Designing a minibinder against the C-terminal helix of survivin

The surface covered by the binder was one side of a long helix in survivin (baculoviral IAP repeat-containing protein 5), where nonpolar side chains lay among charged and polar ones. The binder, a 72-residue helical miniprotein, faced it mainly with its first and third helices. All structures and binding effects described here were predicted by computation, and none was measured in a laboratory.

Target sequence: MGASSLPPAWQLYLKDHRVSTFKNWPFLEGCACTPDRMAEAGFIHCPTENEPDLAQCFFCFKELEGWEPDDDPIEEHKKHSSGCAFLSVKKQFEELTLSEFLKLDKERAKNKIAKETNNKQKEFEETAKKVRCAIEQLAAAE

Starting binder: SSAAARRRRAQLIASLYIQAIAKLGIDSGLFARIVRRIRRAAETQDFASAIEAMDEIERIVREEKQRFVDAN

This is the structural model for those sequences.
């Protein structure tokens, strides 16, 4: 079955699909962190206006930025997300049995939920700080 | 009057906090009584009670985060 017939999240298990996410990436031939090397390490390119070199692992959702030409993407991934199961996969995607793939994808789904939960709690903590400050200002003005 | 304006501002600030709690997606039963305390504290401008209620919610949020970490 071709890659275009898979769900979008499952397509990211294919290195070539991850490579295709890199647009206007500044580190090309001669650098250690080329799009091919980034994709081999599990990264996709997720640029924002303020973070043009933001890359995220498709599996553990760890986000890294501030890339330098000599950075080794696999080593940076291990350093900042040592528990990522994608780093332990020895087979190409095509070589995985259905059982092996479903176990990996269950873990990826858990990682996604964990990332979303952490983001929600971070947003709550930011709002709570602002609200507490505002209440304290009202109390002092009394 | 300025007292009515401060009460309205307190109620708006409390509403923002309550909206932020709702976005967490945690079981609302854990927070229901505390949320009522926050609304009442804002209405009566009992800012000490509001802070105490916020402290309790933030403790529960930290405990729920720890349970999620422990389960995964």
């Amino acid at each position: 079955m071709g890659a275009s017939s898979l769900p979008p999240a499952w397509q990211l298990y294919l290195k070539d699909h991850r490579v295709s996410t890199f647009k206007n990436w500044p580190f090309l031939e001669g650098c250690a962190c080329t799009p091919d090397r980034m994709a081999e390490a599990g990264f996709i390119h997720c640029p924002t206006e303020n973070e043009p070199d933001l890359a995220q692992c498709f599996f553990c959702f760890k986000e890294l930025e501030g890339w330098e030409p000599d950075d080794d993407p696999i080593e940076e991934h291990k350093k900042h997300s040592s528990g990522c199961a994608f780093l332990s996969v020895k087979k190409q995607f095509e070589e995985l049995t259905l059982s092996e793939f479903l176990k990996l994808d269950k873990e990826r789904a858990k990682n996604k939920i964990a990332k979303e939960t952490n983001n929600k709690q971070k947003e709550f903590e930011e709002t709570a700080k602002k609200v507490r400050c505002a209440i304290e200002q009202l109390a002092a003005a009394e | 009057s300025s007292a009515a304006a401060r009460r309205r501002r307190a109620q708006l600030i409390a509403s923002l906090y309550i909206q932020a709690i709702a976005k967490l997606g945690i079981d609302s039963g854990l927070f229901a009584r505390i949320v009522r305390r926050i609304r009442r504290a804002a209405e009566t401008q009992d800012f000490a009670s509001a802070i105490e209620a916020m402290d309790e919610i933030e403790r529960i949020v930290r405990e729920e985060k720890q349970r999620f970490v422990d389960a995964n």

Each variant was made from, and compared with, the parent sequence, meaning the best design up to that point. Below, residues numbered up to 72 belong to the binder, and those from 110 onward to the target.

1. The first variant combined Q45R and D55E. The binder's Gln45, in a loop, had only grazed the target's Glu142, while Asp55 in helix 3 had formed a salt bridge with Arg132. The variant ranked far worse, and no reliable binding pose emerged. Glutamate keeps the charge of aspartate but carries it one carbon farther out, which may have disturbed the pairing, although the new loop arginine could also have been responsible.

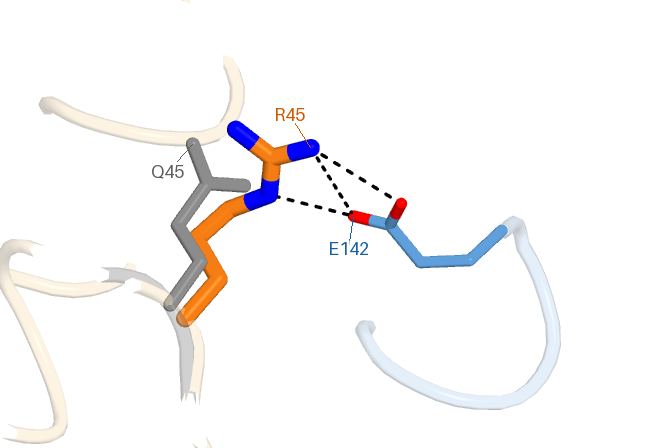
Q45R is shown near Glu142, with the old side chain gray, the new one orange and the target blue, as in all the close-ups. Each close-up shows one of several predicted models, with close polar atoms joined by dashes; the description keeps to bonds found in a majority of the models.

2. R9W in helix 1 replaced an arginine lying against Leu138, and I51Y in helix 3 replaced an isoleucine touching Ile135. Predicted affinity was much lower. The complex could not be modelled with confidence, perhaps because this end of the interface had no room for one or both of the large rings.

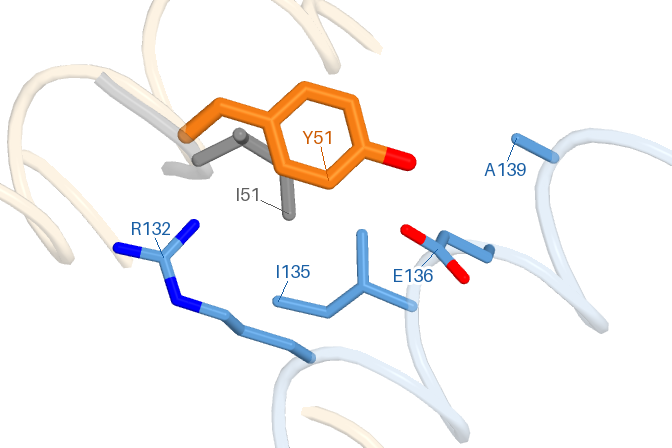
I51Y is shown with the target's Arg132, Ile135, Glu136 and Ala139.

3. M54V and E58L changed the middle of helix 3. Met54 had contacted Val131 and Arg132, and Glu58 had rested on Phe124 while pairing with Arg132. The modelled interface deteriorated sharply, leaving no trustworthy pose. Leucine cannot form a salt bridge, and valine is shorter than methionine and less suited to a helix, so either could have contributed.

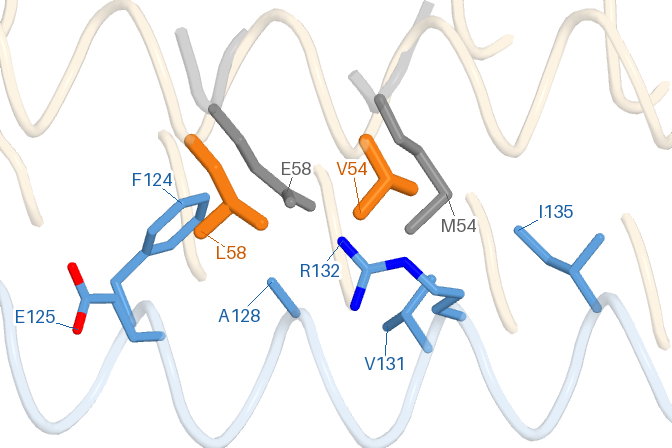
M54V and E58L are shown with target residues including Phe124, Val131 and Arg132.

4. K23R and N72Q accompanied a second use of D55E. Lys23 in helix 1 had brushed Lys120, the terminal Asn72 had brushed Lys110, and Asp55 had paired with Arg132. This variant ranked worse. Glu55 kept the salt bridge, Arg23 only skimmed Lys120 and Thr127, and Gln72 found no stable partner. Contact with Arg132 passed from Met54 to Ile51. These small shifts did not clearly explain the decline.

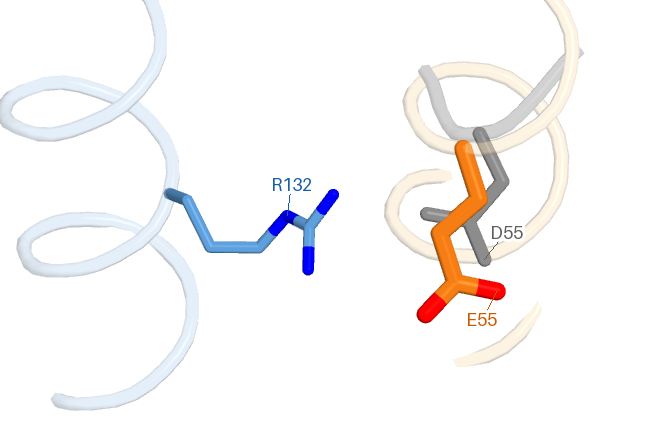
D55E is shown beside the target's Arg132.

5. M54F, D55A and E58D altered three neighbors of Arg132: the methionine that also touched Val131, and both acids that formed salt bridges. Predicted affinity fell steeply, and the binder had no dependable placement. Removing one acid, shortening the other and adding a rigid ring beside them plausibly left the arginine poorly matched.

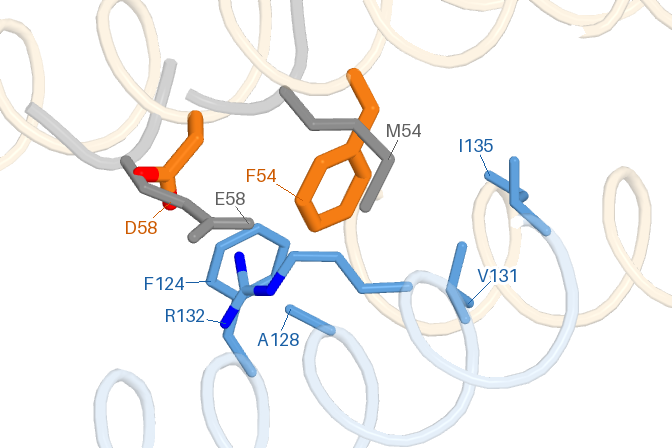
M54F and E58D are shown with target residues including Phe124, Val131 and Arg132.

6. K65N was paired with N72Q. Lys65, late in helix 3, had lain against Gln121, and Asn72 had hardly reached Lys110. The modelled interface improved, and this variant became the parent sequence. Asn65 touched Thr117 and hydrogen-bonded to Gln121, while Gln72 lay against Lys110 and Ile113. Elsewhere, Arg6 gained a hydrogen bond to the Leu138 backbone and contact with Glu142, Ile51 reached Arg132, and Ile13 lost Ile135. A short neutral amide may have suited this polar patch better than lysine, though neither mutation was tested alone.

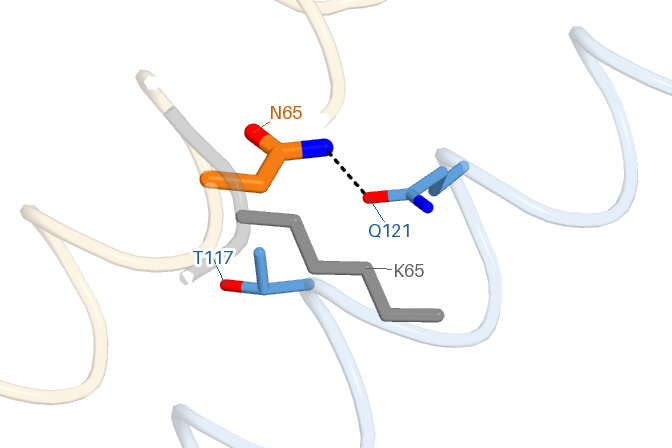
K65N is shown with Thr117 and Gln121, with the two binders superposed.

7. Y17F, L24E and N65A came next. Tyr17 in helix 1 had covered Phe124, Ala128 and Val131, Leu24 had touched Lys120 and Phe124, and Asn65 had engaged Thr117 and Gln121. The result ranked worse than the parent sequence. Phe17 kept all of the tyrosine's partners, but Glu24 lost Lys120 despite their opposite charges, and Ala65 could not make the side-chain hydrogen bond. The losses at 24 and 65 were the likelier causes.

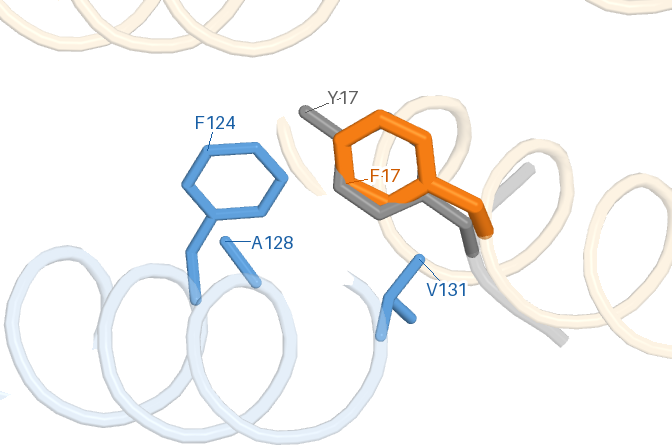
Y17F is shown against the target's Phe124, Ala128 and Val131.

8. I21L changed a helix 1 residue resting on Phe124, and M54E changed the methionine beside Val131 and Arg132. Predicted affinity was far lower, with no credible pose to inspect. Leucine branches differently from isoleucine and may have fitted Phe124 poorly. Alternatively, the new charge may have been unfavorable among these particular neighbors, including the nonpolar Ile51.

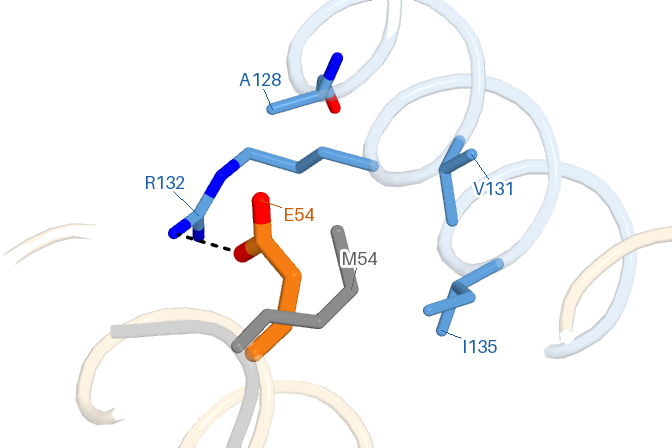
M54E is shown with the target's Ala128, Val131, Arg132 and Ile135.

9. Y17M and Q72M placed methionine at two distant sites. Tyr17 had spanned Phe124, Ala128 and Val131, and Gln72 had met Lys110 and Ile113. The variant ranked much worse. Both methionines nevertheless kept those partners, and Met72 added Ala114, although Ile51 lost Arg132 and Val69 lost Thr117. The contacts hardly accounted for so large a drop. One possibility was that a flexible chain at 17 covered the nonpolar patch less well than a ring.

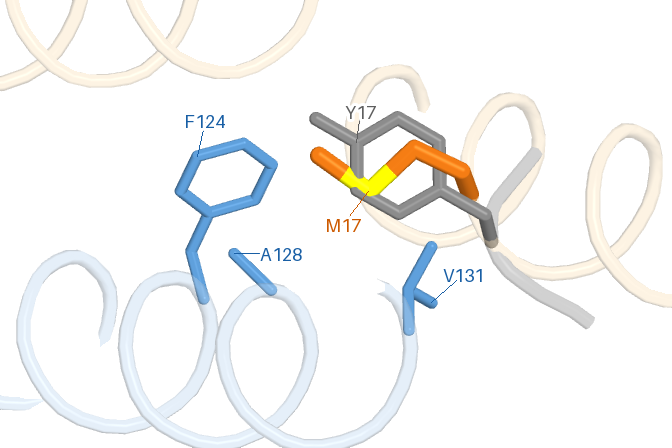
Y17M is shown against the target's Phe124, Ala128 and Val131.

10. I51V, M54A and E58A shortened three side chains in helix 3. All had contacted Arg132, Glu58 through a salt bridge, and they had also touched Ile135, Val131 and Phe124, respectively. The modelled interface deteriorated greatly, and no convincing pose remained. The smaller residues probably gave up both packing and a charge pair without offering anything in exchange.

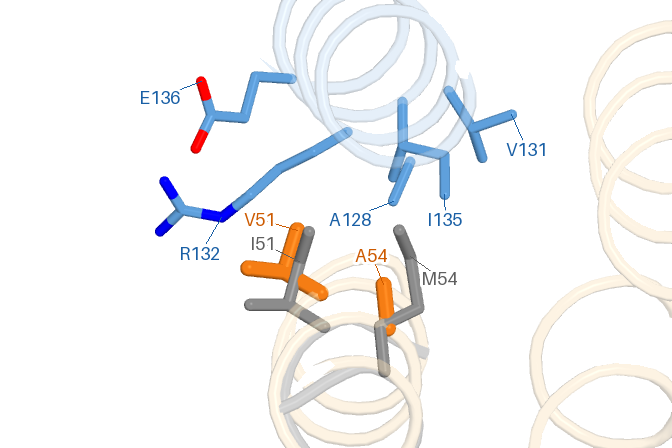
I51V and M54A are shown with target residues including Val131, Arg132 and Ile135.

11. A20Y and Q72Y introduced two tyrosines. Ala20 in helix 1 had sat against Phe124 and Thr127, and Gln72 against Lys110 and Ile113. This pair ranked far worse and gave no reliable complex. An alanine that already touches the target leaves little spare room, so crowding at 20 seemed more likely than trouble at the free end of the chain.

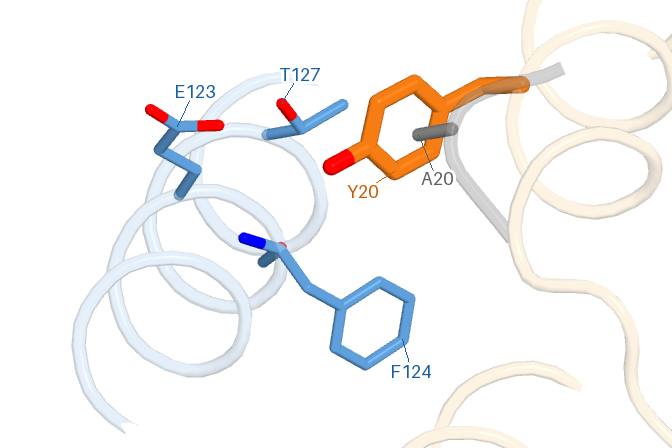
A20Y is shown with the target's Glu123, Phe124 and Thr127.

12. L24R, E58Q and V61A changed three residues that had all touched Phe124. Leu24 had also reached Lys120, and Glu58 had paired with Arg132. Predicted affinity was lower. Arg24 and Ala61 still touched Phe124, and new hydrogen bonds joined Arg24 to Gln121, Gln58 to Glu125 and Asn65 to Asn118. However, the salt bridge from 58 was gone, as were Asn65's links to Thr117 and Gln121. The new bonds apparently did not make up for those lost.

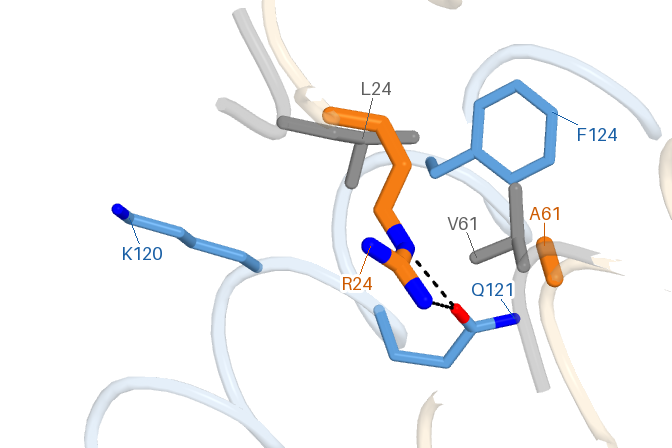
L24R and V61A are shown with the target's Lys120, Gln121 and Phe124.

13. A10G, V69L and Q72K acted at both ends of the binder. Ala10 had grazed Leu138, Val69 in helix 3 had touched Ala114 and Thr117, and Gln72 had touched Lys110 and Ile113. The modelled interface deteriorated. Gly10 still grazed Leu138, but Leu69 kept only Ala114 and Lys72 only Lys110. Reduced packing, two neighboring positive charges and a helix-weakening glycine were all possible causes.

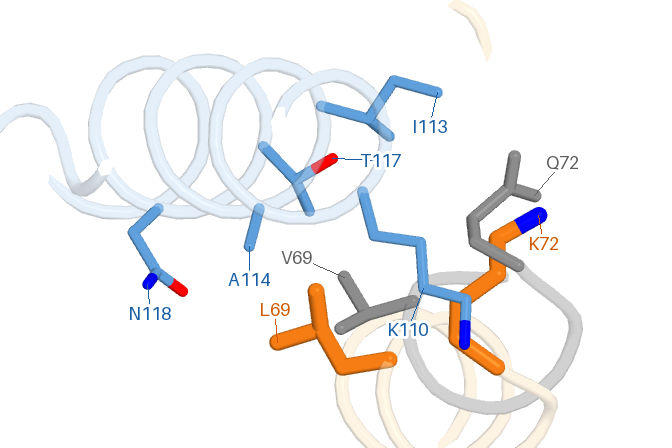
V69L and Q72K are shown with target residues including Lys110, Ile113, Ala114 and Thr117.

14. A50M enlarged a helix 3 residue that had scarcely reached Ile135, and Q72N shortened the glutamine lying on Lys110 and Ile113. Predicted affinity was essentially unchanged, and the parent sequence was retained. Met50 made fuller contact with Ile135, while Asn72 kept only Ile113. The gain and loss may have cancelled, or neither may have mattered much.

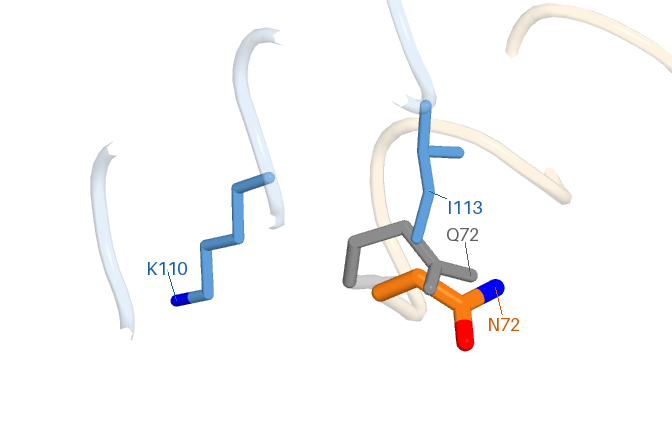
Q72N is shown beside the target's Lys110 and Ile113.

15. A10M, V61L and F68L exchanged nonpolar residues. Ala10 had lightly touched Leu138, while Val61 and Phe68 in helix 3 had contacted Phe124 and Ile113, respectively. The combination ranked worse. Met10 reached both Ile135 and Leu138, and Leu61 stayed on Phe124, but Leu68 had no lasting contact with the target. Losing the ring's reach to Ile113 was the most evident cost.

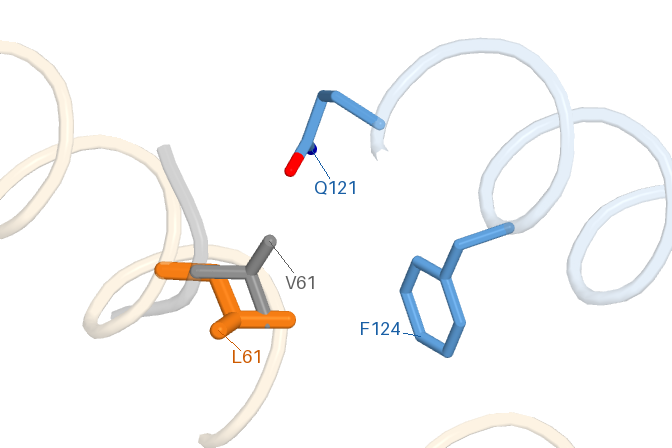
V61L is shown with the target's Gln121 and Phe124.

16. R9Y, L24Y and V61R were made together. Arg9 had lain on Leu138, Leu24 on Lys120 and Phe124, and Val61 on Phe124. Predicted affinity dropped a long way. Yet each new residue kept those partners, and hydrogen bonds formed from Tyr24 to Glu123 and from Arg61 to Gln121. Ile13 shifted from Leu138 to Ile135, Ile51 lost Arg132 and Asn65 lost Thr117. Bulk around Phe124 may have displaced the binder, but the contacts alone did not explain the size of the effect.

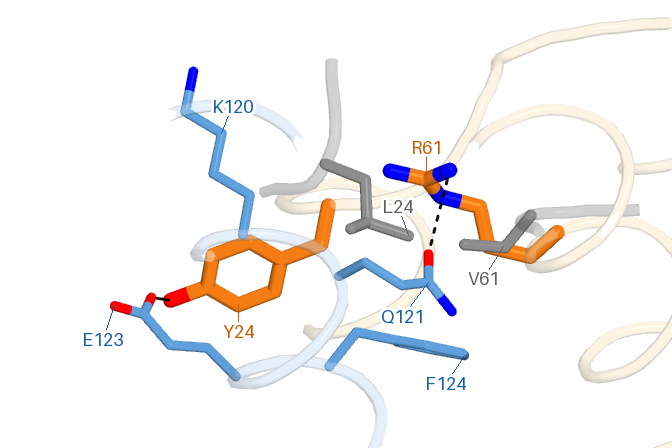
L24Y and V61R are shown with the target's Lys120, Gln121, Glu123 and Phe124.

17. L24G, N65Q and Q72K replaced the leucine on Lys120 and Phe124, the asparagine bonded to Gln121, and the glutamine on Lys110 and Ile113. The variant ranked far below the parent sequence, and its pose was uncertain. Glycine removed a side chain from the edge of Phe124, and the longer amide at 65 may have been misplaced for hydrogen bonding. Lysine at 72 could again have repelled Lys110.

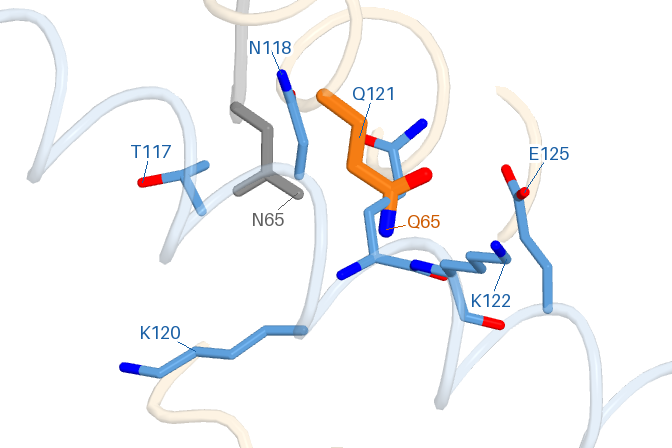
N65Q is shown in a superposition of the two binders, with target residues including Thr117, Asn118 and Gln121.

18. L24I was combined with I51D and M54E. Leu24 had touched Lys120 and Phe124, Ile51 had touched Arg132 and Ile135, and Met54 had touched Val131 and Arg132. Predicted affinity was higher, and all three mutations were carried forward. Asp51 and Glu54 each formed a salt bridge with Arg132, and Glu54 also lay against Ile135. Ile24 kept both partners, added Glu123 and made a backbone hydrogen bond with Lys120. Ile26 gained Lys120 and Ile13 regained Ile135, while Arg6 and Arg9 lost their contacts. Fuller charge pairing around Arg132 was a plausible reason, though no mutation was isolated. Since M54E had also appeared in variant 8, its effect evidently depended on, or was outweighed by, the accompanying changes.

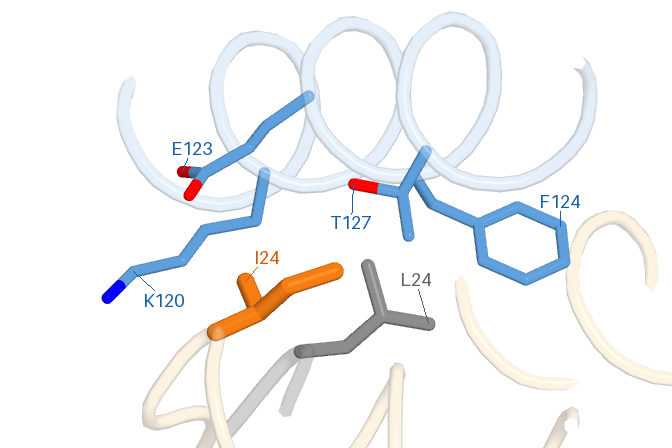
L24I is shown with Lys120, Glu123, Phe124 and Thr127, with the two binders superposed.

Variant 18 was the best design overall. It carried L24I, I51D, M54E, K65N and N72Q, ranked far better than the starting binder, and had a confidently predicted interface.

Final binder: SSAAARRRRAQLIASLYIQAIAKIGIDSGLFARIVRRIRRAAETQDFASADEAEDEIERIVREENQRFVDAQ

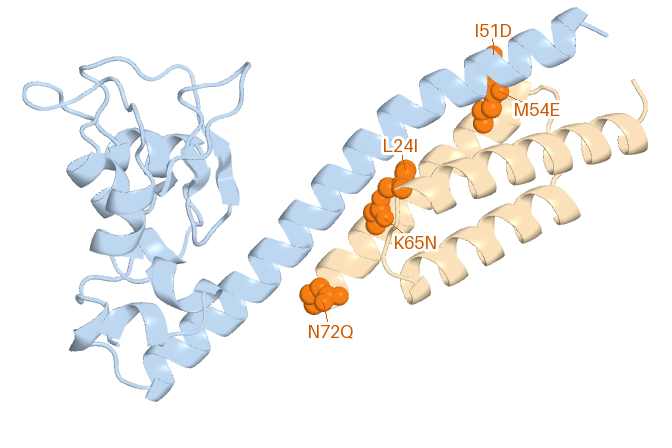
The whole final complex is shown with the target pale blue, the binder pale orange and the side chains that differ from the start as orange spheres.

Taken together, the predictions favored a nonpolar center with polar partners on either side, although the mutations always came in groups and individual preferences remained inferences. At the center, the target's Phe124 was surrounded by the binder's Tyr17, Ile21, Ile24 and Val61, with the ring at 17 extending over Ala128 and Val131. Ile13 covered Ile135. The favored pattern was an aromatic ring at 17, a small residue at 20 and compact branched side chains at 21, 24 and 61.

On one side, the predictions favored acids around the target's Arg132, at binder positions 51, 54, 55 and 58, and every variant that changed Asp55 or Glu58 ranked lower. On the other, they favored Asn65 for its hydrogen bond to Gln121, with Phe68 and Val69 covering Ile113, Ala114 and Thr117. A neutral amide appeared sufficient at 72.

The changes to avoid, on these predictions, were added rings at 20, 51 or 54, glycine or bulky or charged residues at 24, arginine at 61, lysine at 72 and loss of the acids facing Arg132. Extra contacts alone were a poor guide, since several variants gained hydrogen bonds and still had lower predicted affinity.